The target was a Holliday junction resolvase from Dietzia, possibly just one domain of it, a type of enzyme that cuts four-way DNA junctions. Its site comprised a helix end and neighbouring loops and strands, with a mix of charged and nonpolar side chains.

Target sequence: MSRSKAKGTAMETLIVTALQEHLGPEICRRTTSGAKDRGDIHGLYIRGLRTVAEVKNTKATQLGTHWNEVEIERGNDDADVGILIHKRHGKGQALDQWVTLTVRELLTIITGERP

Starting antibody Fv: VH: EVQLVESGGGLVQPGGSLRLSCSASGFTFSHFGMHWVRQVPGKGLVWISFTNEYGDHTAYADSVRGRFIISRDNAKNTLYLEMNNLRGEDTAVYYCARLLPDDNDWGQGTLVTVSS VL: DIQLTQSPDSLAVSLGERATINCKSSQSLKVKNSNRNFLNWYQQRPGQPPRLLIHWASTRASGVPDRFSGSGFGTDFTLTITSLQAEDVAIYYCQQYKEWPYTFGQGTKLEIK

Here is the predicted structure of the unmutated complex.
């Protein structure tokens, strides 16, 4: 297993474990998606809205590139909301990591409808 | 309206096999994980199995692990339970369920009787 | 596996009065670093599938009347039904969703006295 793959897998496991500890065991990590990428975490809903989550553990911030991936995954999964969960330098705990989303996502979460 | 309709129950001999189906309508089936729960007539509820929305992560009660297989066909909006090597203690009403954190949907159940 | 034990196994209560049903878990159902608990309550009327009443131990599900309330923490939980009505005749189950396998209490039968 490459160091980069092991680091990414460890980050996904950290986040999934924390989500399971707070939300229950139906949340799971997706390890492969075949022809379509549908995000890294399954079983996540925000106020009943189906949510795709992409997890990134990279040294450099690449929000534009990573957000494009989230949008593709949201489309492939037919999800209401996409989120990017990514490394916050200097913080080791799952609950301290960044979550990035657009204003469109925020309004979708608040109102229940995607503008 | 959300509807879950189980079918495929019936009388089967010990050691036999049976496949239950659950037809879903009124919601986007492929967006949700699904469960099977059974109930021996006059007894309590017993959780059996779970599959996620993709069918690629599952969980089973120990009493059925290795004998029962949960699966789904999202193109047909259908959940399945393949039951093999059936035993008398498998006699129960089998419910198909969508167990959301703040709301549940359950079918009316289908009876499986395992008897000589 | 997490075992859930309900008490009493059955009870009879007069219309308009209060019913109390207890559920005890073999392990803590507490959410890590939280006051939430992984516990549901269900109602099952004769001939019907179960209906969710309470989730997270104390939060009423959508459409559930105010007379149903849940309380408790850790291993000890209570479902309270005030102003009992005829349609409340049912079997009530607690259920944990902290870990696989999900498990149910044995049920408590509620009847009108």
């Amino acid at each position: 297993m490459s160091r980069s793959k092991a680091k990414g897998t460890a980050m996904e496991t950290l986040i999934v474990t924390a989500l399971q500890e707070h939300l229950g065991p139906e949340i799971c990590r997706r390890t492969t998606s075949g022809a379509k990428d549908r995000g890294d975490i399954h079983g996540l809903y925000i106020r009943g809205l189906r949510t795709v989550a992409e997890v990134k553990n990279t040294k450099a911030t690449q929000l534009g590139t990573h957000w494009n991936e989230v949008e593709i995954e949201r489309g492939n999964d037919d999800a209401d909301v996409g989120i990017l969960i990514h490394k916050r330098h200097g913080k080791g705990q799952a609950l301290d990591q960044w979550v990035t989303l657009t204003v469109r996502e925020l309004l979708t979460i608040i109102t229940g409808e995607r503008p | 309206e959300v509807q879950l309709v189980e079918s495929g129950g019936g009388l089967v001999q010990p050691g036999g096999s049976l496949r239950l189906s659950c037809s879903a309508s009124g919601f986007t089936f492929s967006h949700f994980g699904m469960h099977w729960v059974r109930q021996v007539p006059g007894k309590g509820l017993v959780w059996i199995s779970f599959t996620n929305e993709y069918g690629d992560h599952t969980a089973y009660a120990d009493s059925v692990r290795g004998r029962f297989i949960i699966s789904r066909d999202n193109a047909k909006n259908t959940l399945y339970l393949e039951m093999n090597n059936l035993r008398g203690e498998d006699t129960a009403v089998y419910y198909c369920a969508r167990l959301l954190p703040d709301d549940n949907d359950w079918g009316q159940g289908t009876l499986v009787t395992v008897s000589s | 596996d997490i075992q859930l034990t309900q008490s009493p196994d059955s009870l009879a209560v007069s219309l308009g009065e209060r019913a109390t049903i207890n559920c005890k878990s073999s392990q803590s159902l507490k959410v890590k670093n939280s006051n939430r608990n992984f516990l549901n309550w269900y109602q099952q009327r004769p001939g019907q599938p179960p209906r969710l009443l309470i989730h997270w131990a104390s939060t009423r599900a959508s459409g559930v009347p105010d007379r149903f309330s849940g309380s408790g923490f850790g291993t000890d939980f209570t479902l309270t039904i005030t102003s009992l009505q005829a349609e409340d005749v049912a079997i009530y189950y607690c259920q944990q969703y902290k870990e696989w396998p999900y498990t149910f209490g044995q049920g408590t039968k509620l009847e009108i006295k």

The prefixes H: and L: mark the antibody's heavy and light chains, numbered sequentially along each, and unprefixed residues belong to the target. All structures and binding changes came from computation, with nothing measured in the lab.

The first mutant had leucine in place of L:Tyr97, which only grazed Gly24 and Pro25. The predicted binding verdict was neutral. Leucine stayed just as distant, suggesting that neither side chain contributed much, and the starting design was retained.

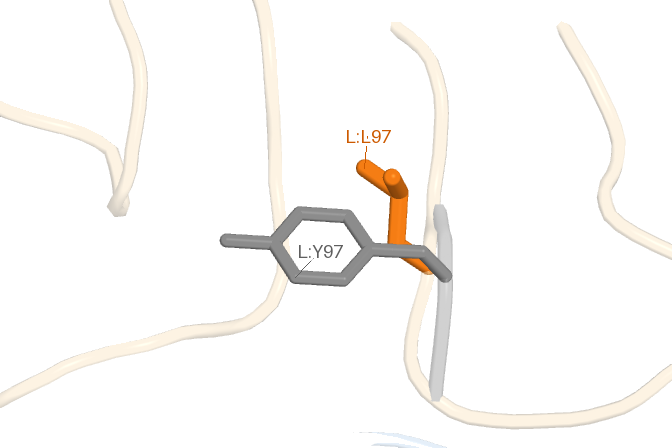
Leucine (orange) in place of L:Tyr97 (gray), with no target residue, otherwise shown in blue, near enough to draw. These views use one predicted model apiece and draw its polar contacts as dashes; the text follows the consensus of the predictions, so the two can differ.

Next came leucine in place of H:Phe50, which lay against Glu26. This edit was predicted to disfavor binding and was dropped. Leucine still touched Glu26, but L:Tyr102 lost its hydrogen bond to that residue. A flat ring may have supported the glutamate better than a branched side chain.

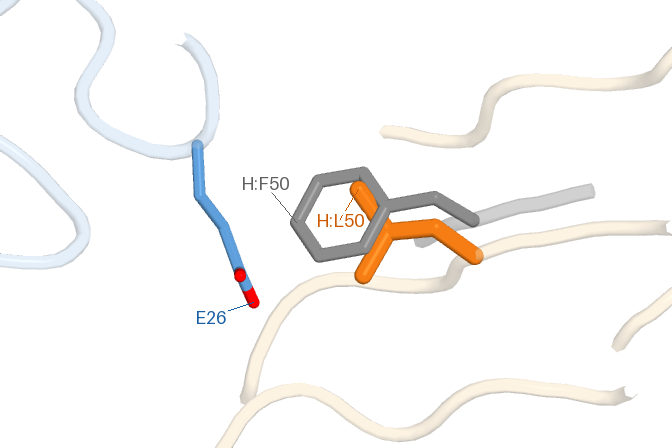
Leucine in place of H:Phe50, beside Glu26.

Another mutant combined glutamine in place of H:Ser30, on the fringe of Arg50, with tyrosine in place of H:Phe50, against Glu26. Modelled recognition was about equal to that of the best design so far. Glutamine remained peripheral and tyrosine preserved the ring contact. Neither was kept.

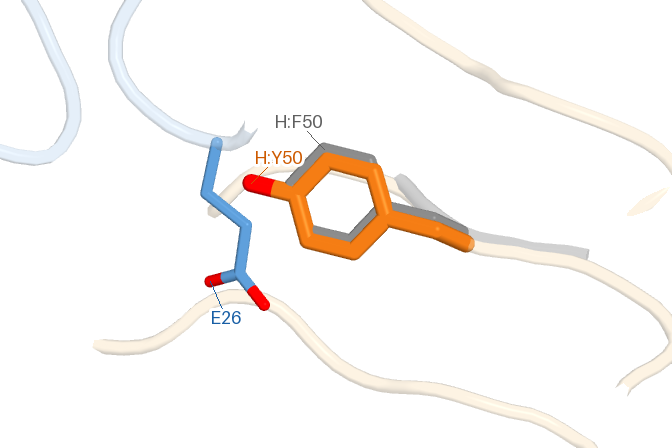
Tyrosine in place of H:Phe50, with Glu26.

Glutamate was then tried in place of H:Asp56, which formed a salt bridge with Arg30. The predicted association was about as strong as before, so aspartate stayed. The longer acid merely brushed Arg30, Thr31 and His42, which suggested that this bridge was dispensable.

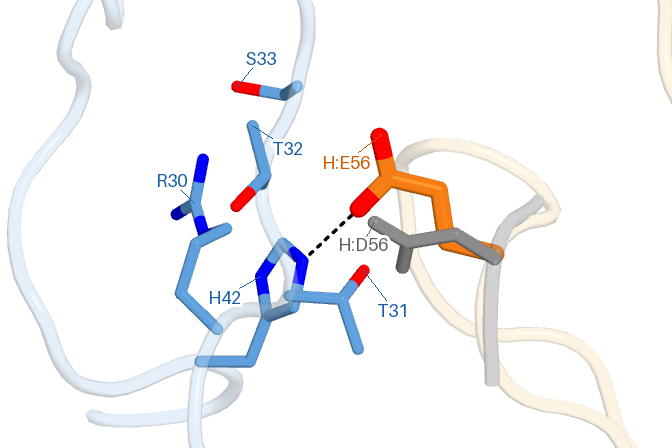
Glutamate in place of H:Asp56, near Arg30, Thr31 and His42.

Tyrosine in place of H:Phe50, the ring against Glu26, was also tested alone. For predicted binding it was inconsequential, and it was not adopted. The contact persisted, and the added hydroxyl apparently offered nothing.

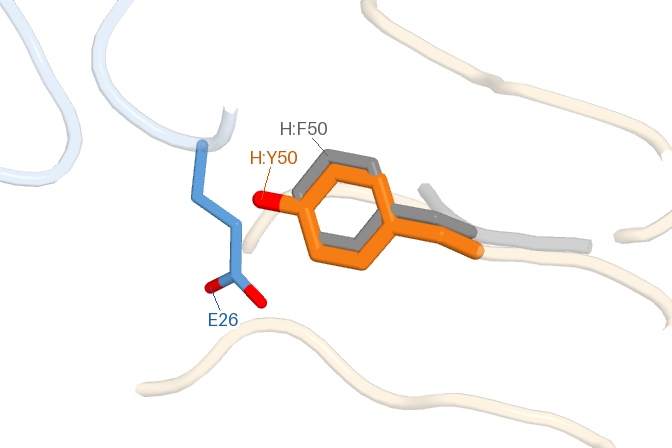
The lone edit of tyrosine in place of H:Phe50, next to Glu26.

The next mutant had aspartate in place of H:Glu53, which rested on Arg50 and formed a salt bridge with it, and tryptophan in place of L:Tyr97, at the edge of Gly24 and Pro25. Per the model, the pair probably boosted affinity, and both were carried forward. Aspartate kept the bridge and added a hydrogen bond to His42. Tryptophan settled against Gly24, where the lack of a side chain leaves backbone open to a broad ring. Either edit could have outweighed the contacts lost elsewhere, including the hydrogen bond from H:Tyr54 to Arg50.

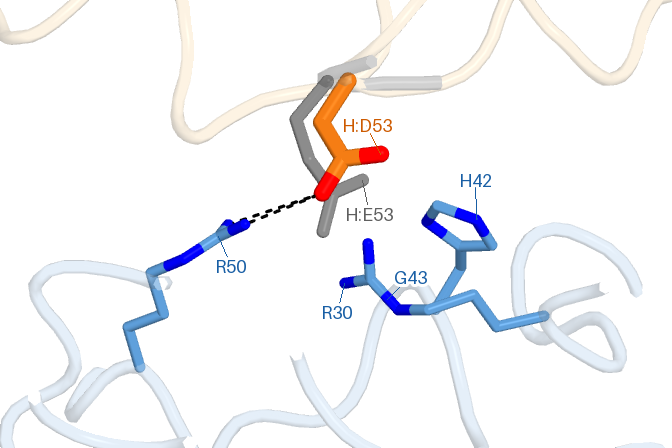
Aspartate in place of H:Glu53, among Arg30, His42 and Arg50.

On this new background, glutamine went in place of H:Phe32, which leaned on Tyr45. The computed verdict was neutral, and phenylalanine remained. Glutamine hardly reached Tyr45, so the contact between the rings seemed to matter little.

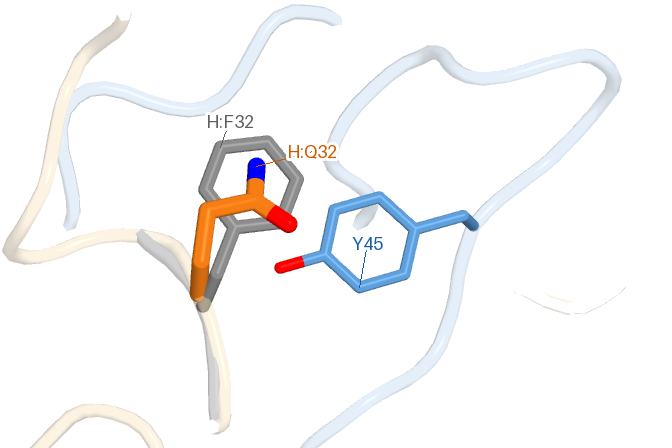
Glutamine in place of H:Phe32, by Tyr45.

Arginine was then put in place of H:Leu99, which scarcely reached Glu26. This edit favored predicted binding and joined the best design so far. Arginine formed a salt bridge with Glu26, while L:Tyr102 hydrogen-bonded to the same glutamate, H:Pro101 met Tyr45 and H:His31 bonded to the Asp77 backbone. A long, positive side chain probably supplied both the reach and the charge that leucine lacked.

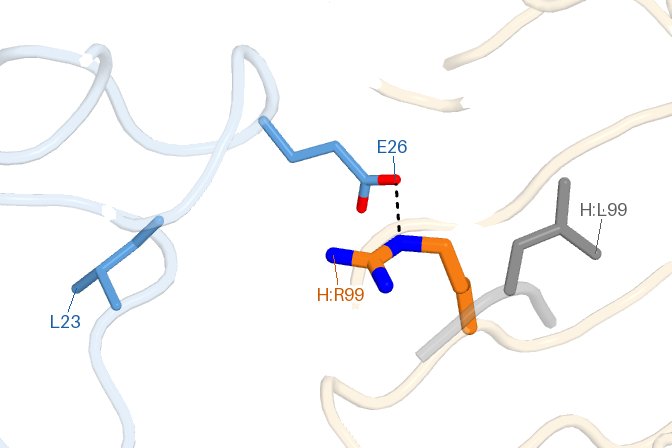
Arginine in place of H:Leu99, with Leu23 and Glu26.

The following mutant carried asparagine in place of L:Phe38, which covered His22, Leu23 and Gly24. Predicted recognition was poorer, and the edit was discarded. Asparagine only skimmed Glu21 and His22, and contacts shifted in both chains. A small polar group was probably unable to replace the ring's broad nonpolar surface.

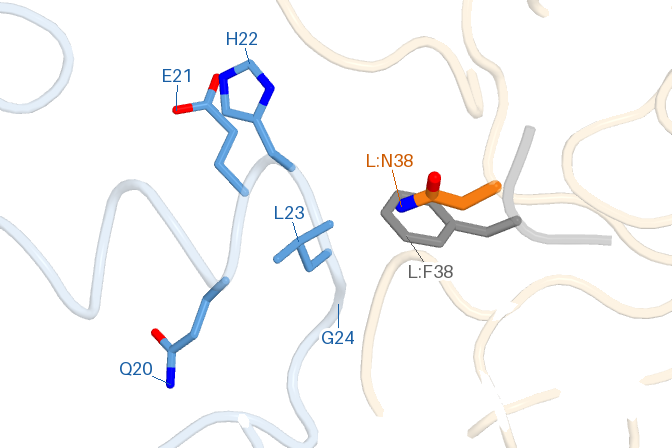
Asparagine in place of L:Phe38, alongside Glu21, His22, Leu23 and Gly24.

Lysine was next tried in place of H:Phe50, the ring beside Glu26. The modelled association was far weaker, so phenylalanine stayed. Lysine formed a salt bridge with Glu26, but H:Arg99 lost its own, and L:Trp100 came away from Pro25. The new charge likely competed with the arginine while also removing a useful ring.

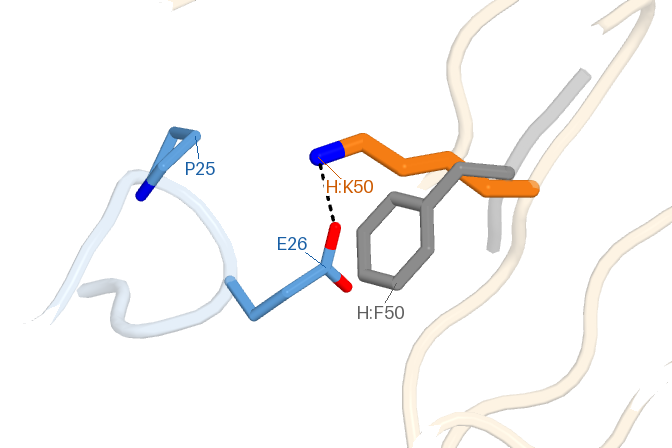
Lysine in place of H:Phe50, near Pro25 and Glu26.

One mutant paired leucine in place of H:Asp56, by then hydrogen-bonded to His42, with lysine in place of H:Arg99, the salt-bridge partner of Glu26. The combination was harmful to predicted binding and was set aside. Leucine found no lasting contact, and lysine barely reached Glu26. Positive charge alone apparently did not secure the bridge, though either edit could have caused the decline.

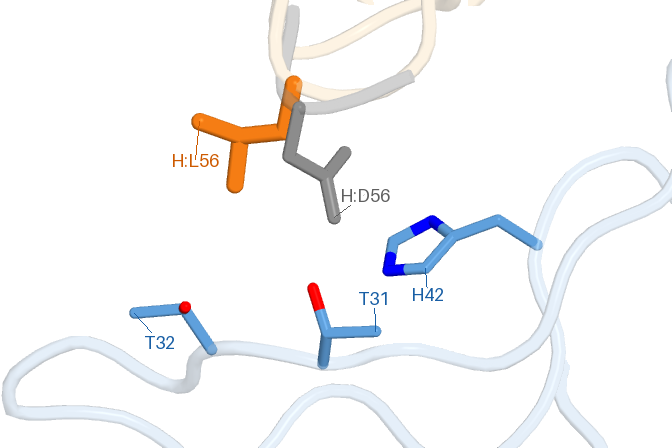
Leucine in place of H:Asp56, near Thr31, Thr32 and His42.

By this stage H:Asp53 bridged to Arg30 and Arg50 and hydrogen-bonded to His42. Threonine went in its place, together with tyrosine in place of L:Glu99, which grazed Pro25. Per the model, the pair probably lowered affinity, and neither was kept. Threonine made only glancing contacts, and tyrosine stayed marginal. Losing the acid was the likelier cause, although it was not tested alone.

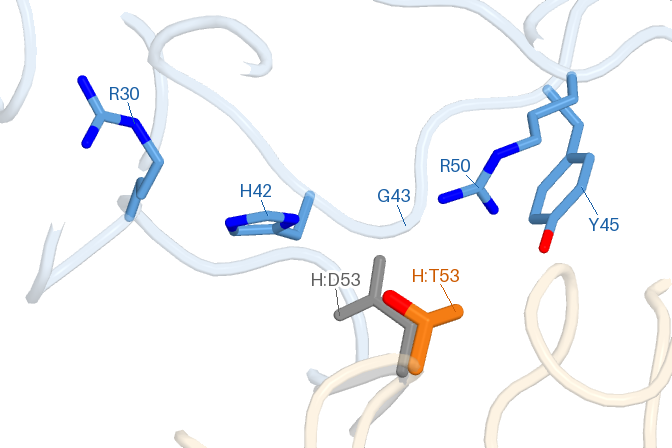
Threonine in place of H:Asp53, amid Arg30, His42, Tyr45 and Arg50.

Phenylalanine in place of the same arginine-bridging H:Asp53 was combined with asparagine in place of L:Arg36, then in faint contact with His22 and Leu23. The predicted verdict was unfavorable, and both were dropped. The ring lay against Gly43, Tyr45 and Arg50, while asparagine had no steady partner. Added packing seemed a poor trade for salt bridges, but the light-chain edit may have contributed.

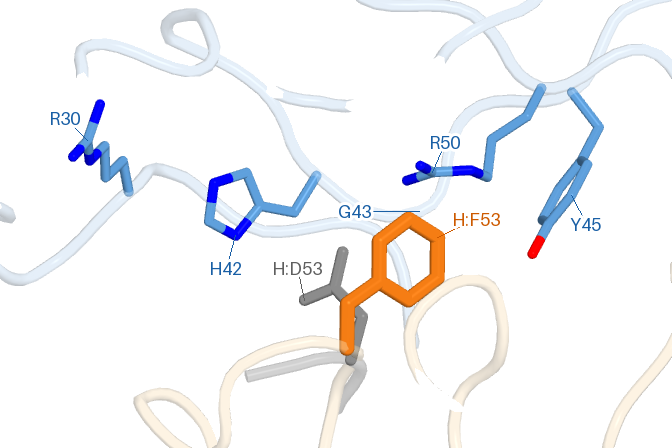
Phenylalanine in place of H:Asp53, with Arg30, Gly43, Tyr45 and Arg50.

Aspartate was then placed where H:Tyr54 had hydrogen-bonded to Arg38 and rested on Arg38 and His42. The edit was predicted to favor binding and was carried forward. Aspartate kept the His42 contact and formed salt bridges with Arg30 and Arg38. This arginine-rich patch appeared to value negative charge above aromatic bulk.

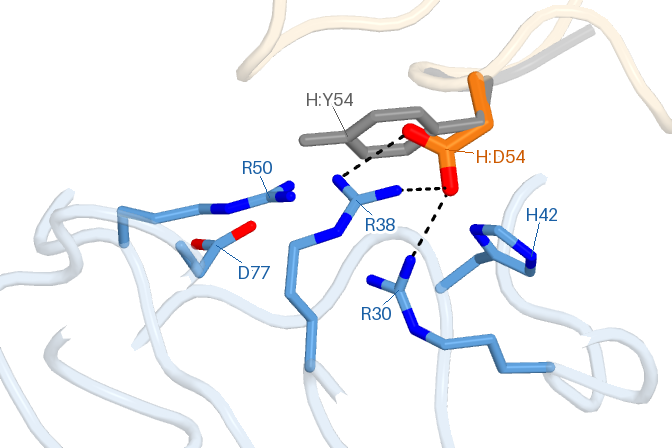
Aspartate in place of H:Tyr54, among Arg30, Arg38 and His42.

Another mutant had arginine in place of L:Tyr102, which lay on Pro25 and Glu26 and hydrogen-bonded to the glutamate. Modelled recognition was far poorer than in the best design so far, and tyrosine was retained. Arginine bridged to Glu26 but gave up Pro25. With H:Arg99 already there, an extra positive charge probably crowded the site and could not make up for the ring.

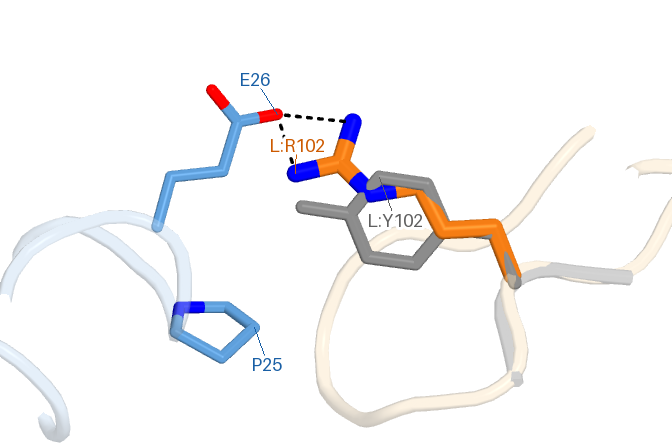
Arginine in place of L:Tyr102, beside Pro25 and Glu26.

Leucine was tried in place of H:Asp54, which bridged to Arg30 and Arg38 and touched His42. The predicted association was weaker, and the edit was not kept. Only the His42 contact survived at this position, supporting the inference that charge was what made aspartate useful.

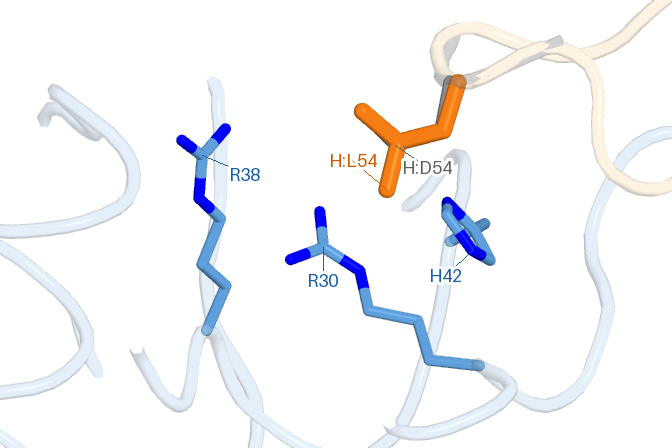
Leucine in place of H:Asp54, with Arg30, Arg38 and His42.

The best design overall carried aspartate in place of both H:Glu53 and H:Tyr54, arginine in place of H:Leu99 and tryptophan in place of L:Tyr97. Its interface was modelled with confidence, and its predicted binding was far better than at the start.

Final sequence: VH: EVQLVESGGGLVQPGGSLRLSCSASGFTFSHFGMHWVRQVPGKGLVWISFTNDDGDHTAYADSVRGRFIISRDNAKNTLYLEMNNLRGEDTAVYYCARRLPDDNDWGQGTLVTVSS VL: DIQLTQSPDSLAVSLGERATINCKSSQSLKVKNSNRNFLNWYQQRPGQPPRLLIHWASTRASGVPDRFSGSGFGTDFTLTITSLQAEDVAIYYCQQWKEWPYTFGQGTKLEIK

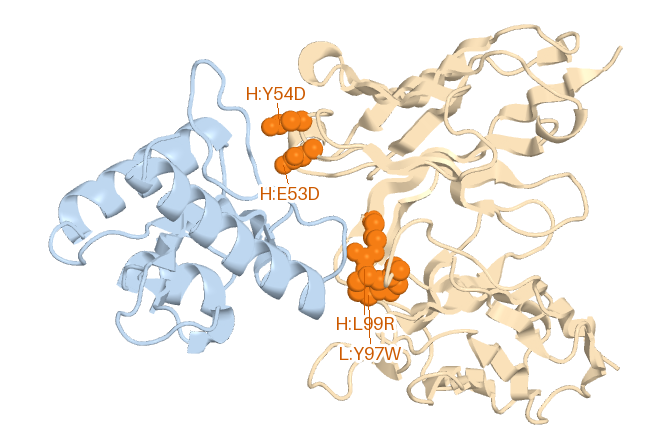
The whole final complex, with the target pale blue, the binder pale orange and the changed side chains as orange spheres.

For this target, the predictions favored acids at H:53 and H:54, facing Arg30, Arg38, His42 and Arg50. At Glu26 they favored an arginine from H:99, accompanied by an aromatic ring at H:50 and tyrosine at L:102. Along His22 to Pro25 they favored broad rings, most clearly L:Phe38; L:Trp100 was never varied, and L:Trp97 was tested only alongside another edit. Changes at H:30 and H:32, and a longer acid at H:56, made little predicted difference. The things to avoid were uncharged replacements for the acids at H:53 and H:54, smaller side chains in place of the rings at H:50 and L:38, and above all extra positive charges around Glu26 at the cost of a ring.